# Replacements in a nanobody designed against an Aspergillus crystallin-domain protein

The target is a beta/gamma crystallin 'Greek key' domain-containing protein from Aspergillus.

Target sequence: MRLALSFAASALLVTLTAAAPQAQPAPKVTIYNKGEYKGEQVTFAAKGECKSIAPRIESISIPGKSDVWCQVFNNRECQGEGGRVIVDSVAQFSVEEVYPAVICNVFRD

Starting nanobody, numbered sequentially rather than by an antibody scheme: QVQLVESGGGLVQAEGSLRLSCLVSGDTFSLSVLGWYRQAPGKQREFVARIYTDGRTKYADSVRGRFTISKDNSKKTLYLQMGSLQPEDTAVYYCRLNWFPLYWGQGTQVTVSS

Predicted structure:
């Protein structure tokens, strides 16, 4: 019978790390080229990207209590001065508000 | 161009009060969402309070009931009234304009001593 070598393995230092908070998916925004959430639509995550729709945004759906903010732009490339900041859905932009594009992001709370 | 200038920080004893101001240049004040954030030494910047274009407000749980955010559109000034201050409120306080590109103030130091 072989002698069992009972050398205890060196204690492995197990560091308990708290699990990192899982990133929540960014809320989704939908822009529409007709009022009242109708017509063609583009749905996208609020990640600070320029999104556009032709000929202009006429309505925008923002999820309630989502911490999303959006800024509209008078050009499709989101360049230069933007228009007003929006935090709630808009059922109809006025005829004077010609915004083909938007950037949306989340507040950092 | 938009500039944000914080003022009103300083040294205060625990249970004391301070009011911070943030002057916003340009015409964007009434069109944007405004807020206060703070950063204590060795910590990440954290949300304190926000005021929306329609006047609704939001507060971090740690300051609710002690701090009040407000604004004066005619003076283009954002305020933070801080009451019942505690040593853990010690931080650099920043105002923020949610506007692309994003804008921060340079910060004002608040120090709360025992």
């Amino acid at each position: 019978m072989r002698l069992a070598l009972s050398f205890a393995a060196s204690a492995l230092l197990v560091t308990l790390t708290a699990a990192a908070p899982q990133a929540q998916p960014a809320p989704k925004v939908t822009i529409y080229n007709k009022g009242e959430y109708k017509g063609e639509q583009v749905t996208f995550a609020a990640k600070g990207e320029c999104k556009s729709i032709a000929p202009r945004i006429e309505s925008i759906s923002i999820p309630g209590k989502s911490d999303v903010w959006c800024q509209v732009f008078n050009n499709r490339e989101c360049q230069g001065e933007g228009g007003r900041v929006i935090v709630d859905s808009v059922a109809q932009f006025s005829v004077e508000e010609v915004y083909p594009a938007v950037i949306c992001n989340v507040f950092r709370d | 161009q938009v500039q944000l200038v914080e003022s009103g920080g300083g040294l205060v004893q625990a249970e004391g009060s301070l009011r911070l101001s943030c002057l916003v240049s340009g015409d964007t004040f009434s069109l944007s969402v405004l807020g206060w954030y703070r950063q204590a030494p060795g910590k990440q910047r954290e949300f304190v309070a926000r005021i929306y274009t329609d006047g609704r407000t939001k507060y971090a749980d740690s300051v609710r009931g002690r701090f009040t955010i407000s604004k004066d559109n005619s003076k283009k000034t954002l305020y933070l009234q801080m009451g019942s201050l505690q040593p853990e409120d010690t931080a650099v306080y920043y105002c923020r304009l949610n506007w692309f590109p994003l804008y921060w103030g340079q910060g004002t130091q608040v120090t709360v001593s025992s």

All structures and binding outcomes described here are computed predictions, not measurements.

## 1. N98→F

In the starting design, the first template, CDR3 residue N98 lies against target W69 and F107. With N98→F in place, the binder is predicted to outperform the template. F98 meets the same two residues, and binder R50 gains a salt bridge to target D67. A phenyl ring probably suits these aromatic neighbours better than a polar amide does. This mutant becomes the template.

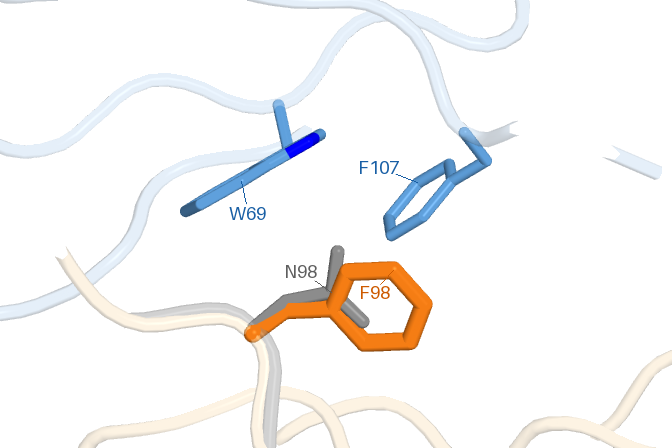
N98→F, with the old side chain in gray, the new one in orange, and target W69 and F107 in blue. The close-ups each come from a single predicted structure, whose polar contacts are dashed; some don't hold up in repeat predictions, and the text doesn't count them.

## 2. T28→V/F100→I

T28 in CDR1 grazes target E81. F100 in CDR3 rests on target W69, Q71 and I103, with a backbone hydrogen bond to Q71. Upon the double replacement, the modelled complex forms more readily. V28 remains peripheral, while I100 keeps the old contacts and adds target F73. The branched side chain may fit this largely hydrophobic patch better, although neither replacement is tested alone. Both are carried forward.

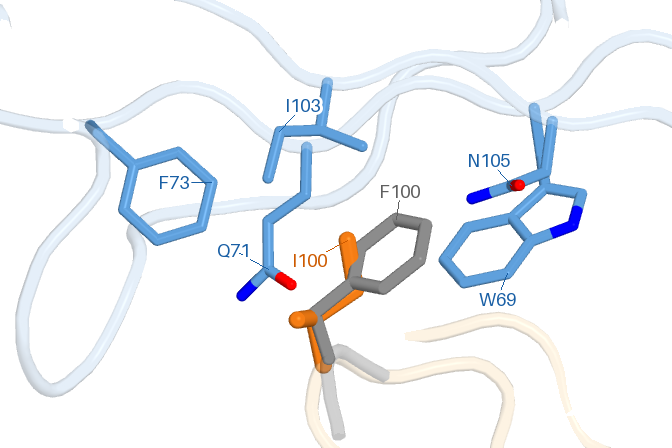
F100→I among target W69, Q71, F73, I103 and N105.

## 3. G55→D

G55 in CDR2 has no lasting contact with the target. The replacement is neutral with respect to predicted affinity. D55 also finds no partner, which probably explains why the added charge matters little. The template is unchanged.

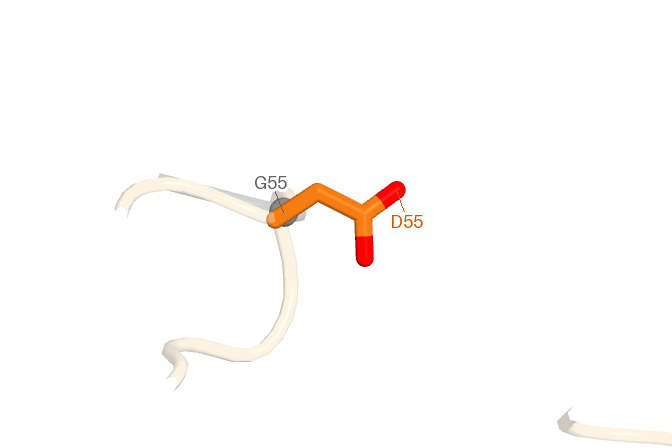
G55→D, with no target residue near enough to be drawn.

## 4. S32→A/L102→G

S32 in CDR1 brushes target V85, and L102 in CDR3 leans on target W69. With the template as the baseline, the pair raises predicted affinity. A32 still only brushes V85, and G102 gives up the W69 contact, so the contacts do not explain the gain. Both replacements enter the template, their separate contributions unknown.

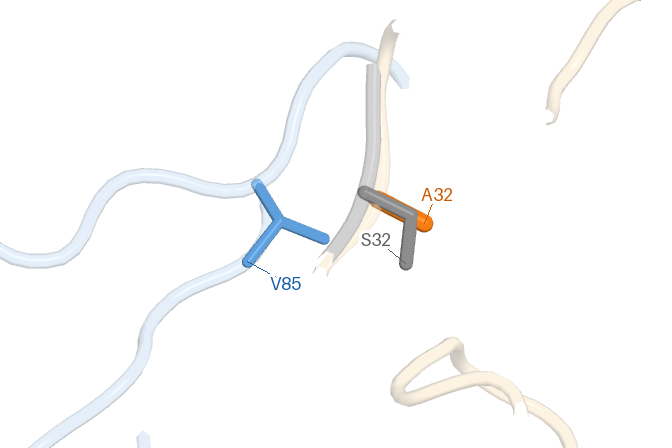
S32→A beside target V85.

## 5. L31→V/Y52→F

L31 in CDR1 lies along target R84 and forms a backbone-to-backbone hydrogen bond with target V85. Y52 in CDR2 sits against target V87 and F107. Put simply, these replacements are predicted to make the binder stick less tightly. Both new residues keep the same partners, leaving no evident cause for the loss. The template is retained.

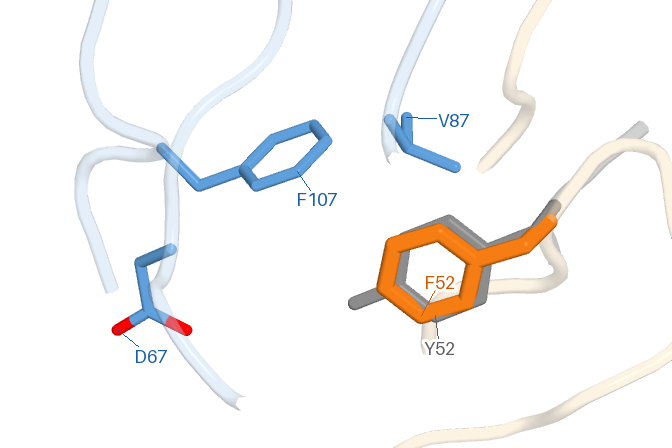
Y52→F near target D67, V87 and F107.

## 6. V33→A/R56→I

V33 in CDR1 contacts target F107, and R56 in CDR2 forms a salt bridge with target D88. This mutant ends up binding worse in the prediction. A33 still reaches F107, but I56 has no stable contact. The lost charge pair is a plausible cause, though the smaller side chain at 33 may contribute. Neither replacement is kept.

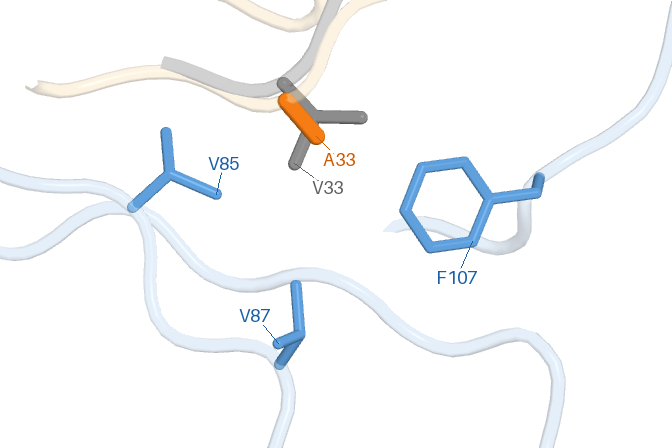
V33→A facing target V85, V87 and F107.

## 7. I100→P

Binder I100 contacts target W69, Q71, F73 and I103, and its backbone hydrogen-bonds to Q71. With proline in place, the binder is predicted to underperform the template by a wide margin. P100 touches only W69 and Q71, and the hydrogen bond disappears. Proline lacks a backbone NH and restricts loop geometry, which probably costs both the bond and part of the packing. The template stands.

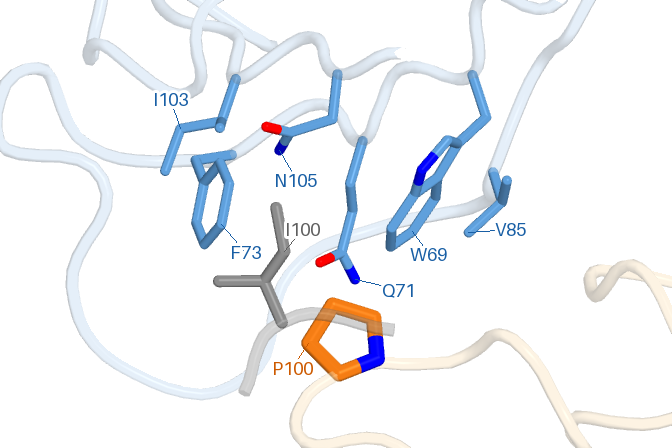
I100→P among target W69, Q71, F73, V85, I103 and N105.

## 8. L31→F/A32→K

Binder L31 rests on target R84 and pairs with the backbone of target V85, which binder A32 touches lightly. Upon replacement of both, the modelled complex forms far less readily. F31 loses both interactions and merely grazes V85, while K32 makes no persistent contact. The added bulk, at either position, may push CDR1 off the target strand. The mutant is discarded.

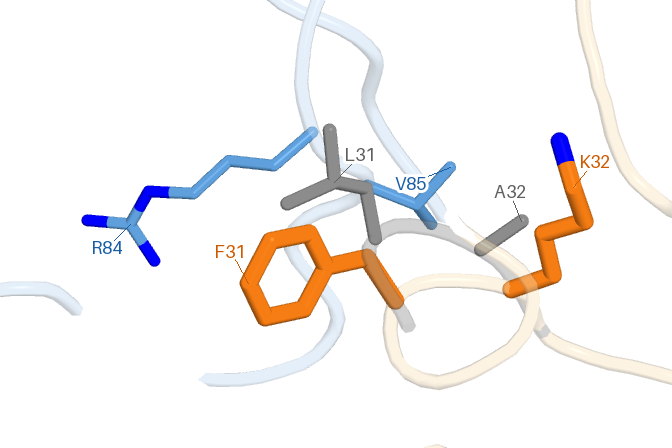
L31→F/A32→K beside target R84 and V85.

## 9. F98→S

Binder F98 packs against target W69 and F107. The F98→S replacement greatly reduces predicted affinity. The mutant cannot be placed reliably on the target, so its contacts are unknown. A small, polar serine presumably cannot cover the aromatic surface as phenylalanine does. F98 stays.

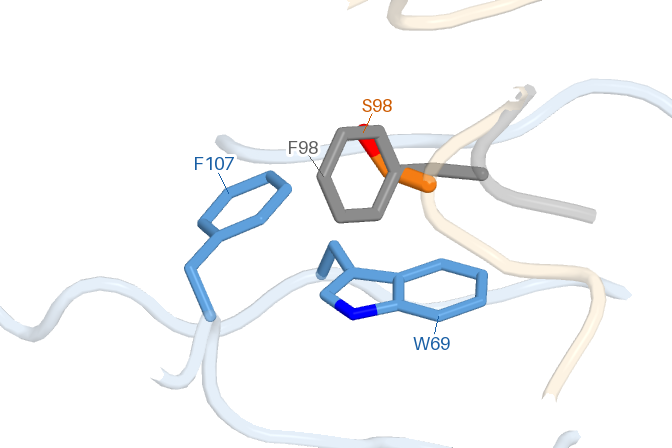
F98→S laid onto the template's pose, with target W69 and F107.

## 10. A32→S/K58→L

Binder A32 skims target V85, and K58 in CDR2 forms salt bridges with target D67 and D109. Relative to the template, the pair keeps predicted affinity about at baseline. S32 retains the light contact, whereas L58 loses both bridges and only brushes D109. These bridges may contribute little overall, as is common for charge pairs that compete with water. The template does not change.

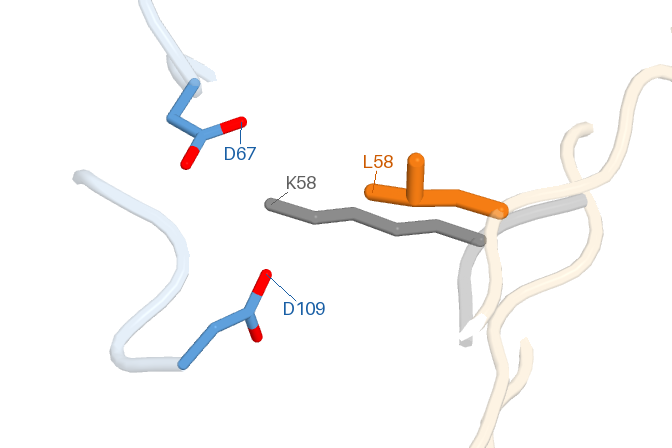
K58→L near target D67 and D109.

## 11. Y52→F

Binder Y52, which lies against target V87 and F107, is now replaced alone. The binder is expected to stick much as before. F52 keeps both contacts, suggesting that the hydroxyl is dispensable. The loss in mutant 5 therefore probably comes from L31→V, alone or in combination, perhaps because the shorter valine fits target R84 less well. The template keeps Y52.

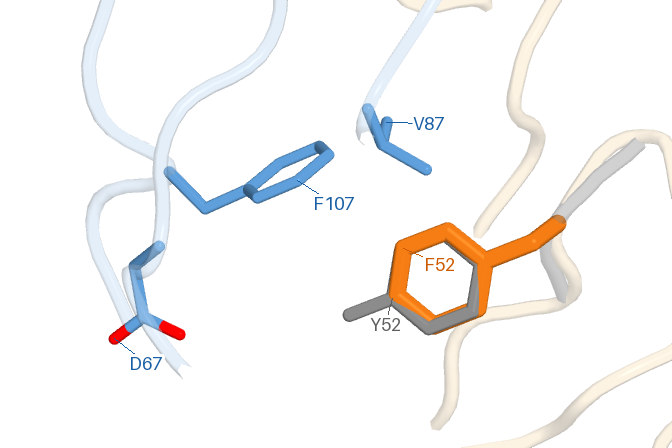
Y52→F with target D67, V87 and F107.

## 12. K58→R/I100→V

Binder K58 pairs with target D67 and D109, while binder I100 sits on target W69, Q71, F73 and I103. As for this mutant, its computed binding is about as good as before. R58 preserves both salt bridges, and V100 loses only the packing against Q71, keeping the backbone hydrogen bond to it. Both replacements appear to conserve the relevant chemistry, and neither is adopted.

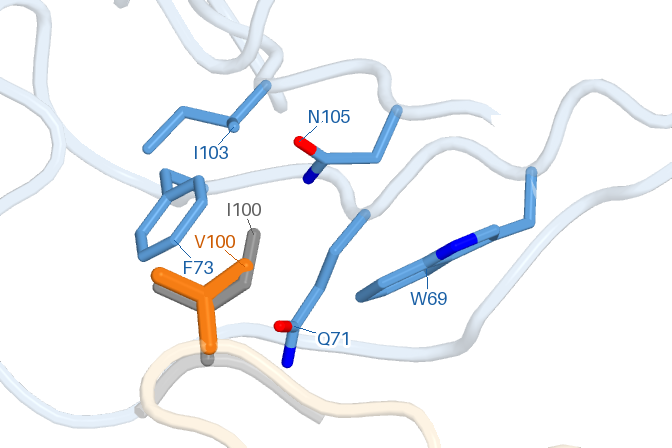
I100→V among target W69, Q71, F73, I103 and N105.

## 13. L31→K/F98→I

Binder L31 engages target R84 and V85, and binder F98 contacts target W69 and F107. With both replacements in place, the binder is predicted to fall far short of the template. K31 retains the packing and backbone bond, but I98 touches only F107. Losing the ring against W69 is a likely cause, although a positive lysine beside R84 could also be unfavorable. Neither is carried forward.

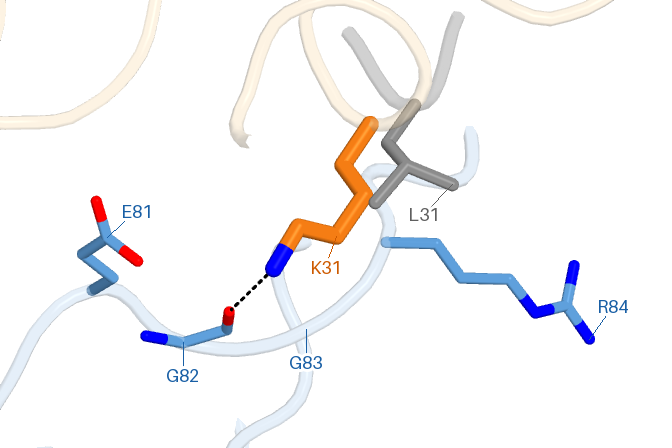
L31→K beside target E81, G82, G83 and R84.

## 14. Y52→I

Binder Y52 spans target V87 and F107. Upon Y52→I, the modelled complex forms about as readily. I52 keeps V87 but no longer reaches F107. That contact may be expendable because binder V33, R50 and F98 also meet F107 in the template, which remains as it is.

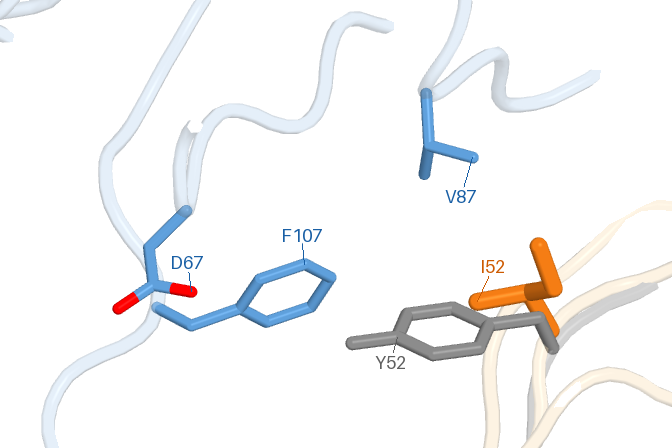
Y52→I near target D67, V87 and F107.

## 15. I100→V

Binder I100, in contact with target W69, Q71, F73 and I103, is shortened by one carbon. The replacement is essentially neutral for predicted affinity. As in mutant 12, V100 holds W69, F73, I103 and the backbone bond to Q71, so side-chain packing against Q71 appears unnecessary. The template keeps I100.

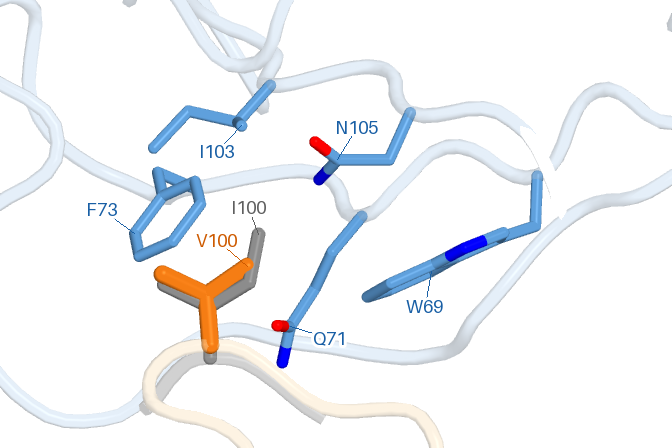
I100→V with target W69, Q71, F73, I103 and N105.

## 16. A32→P/I100→A

Binder A32 makes marginal contact with target V85, and binder I100 covers target W69, Q71, F73 and I103. Against the template, the pair lowers predicted affinity sharply. A100 retains only its backbone bond to Q71, and P32 has no stable contact. Binder L31 also loses its hold on target R84 and V85. Proline may distort CDR1 while alanine is too small to fill its site, but the two effects cannot be separated. The mutant is set aside.

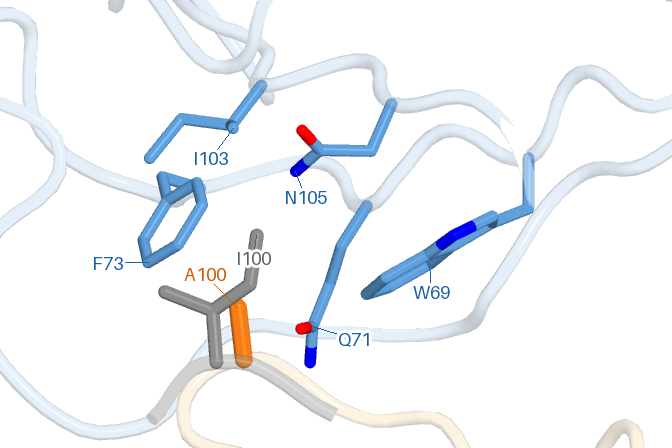
I100→A among target W69, Q71, F73, I103 and N105.

## 17. F98→P

Binder F98 sets its ring against target W69 and F107. Put simply, F98→P is predicted to make the binder stick far less tightly. No dependable bound arrangement emerges. Proline removes the aromatic ring and may also reshape CDR3. The template is retained.

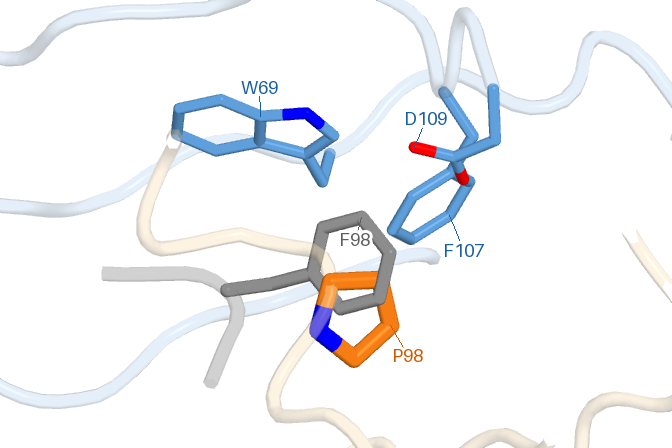
F98→P with target W69, F107 and D109.

## The final design and what the target wants

The best design is mutant 4, which carries T28→V/S32→A/N98→F/F100→I/L102→G relative to the start. It is predicted to bind far better than the starting nanobody, through a confidently modelled interface.

Final sequence: QVQLVESGGGLVQAEGSLRLSCLVSGDVFSLAVLGWYRQAPGKQREFVARIYTDGRTKYADSVRGRFTISKDNSKKTLYLQMGSLQPEDTAVYYCRLFWIPGYWGQGTQVTVSS

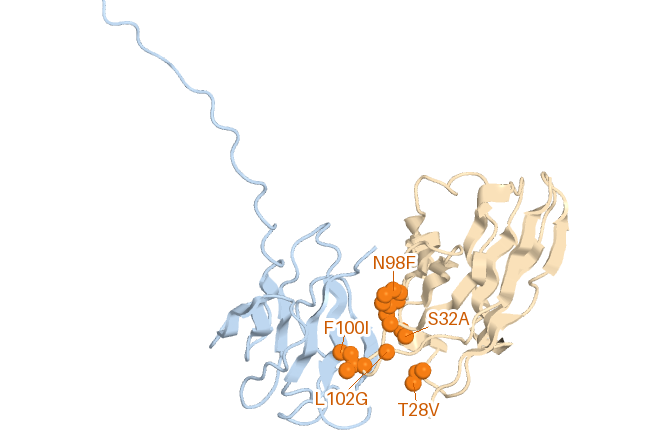
The final complex, with the target in pale blue, the binder in pale orange and side chains that differ from the start as orange spheres.

The predictions favor a hydrophobic CDR3 covering target W69 and its neighbours. Binder position 98 does best with phenylalanine against target W69 and F107, the only gain traced to a single replacement. Position 100 suits isoleucine or valine, reaching target W69, F73 and I103 with a backbone hydrogen bond to Q71. Between them, binder W99 contacts target Q71 and V85 but is never varied.

In CDR1, the predictions favor leucine at 31, lying on target R84 and paired with the backbone of V85, followed by a small alanine or serine at 32. V33 and R56, the partner of target D88, are best kept, although they are tested only together. Elsewhere CDR2 appears tolerant: position 52 accepts tyrosine, phenylalanine or isoleucine, 55 accepts aspartate, and the salt bridges at 58 seem dispensable.

The predictions disfavor proline at binder 98 or 100 and serine at 98. Double mutants also argue, less directly, against isoleucine at 98, alanine at 100, valine, phenylalanine or lysine at 31, and lysine or proline at 32.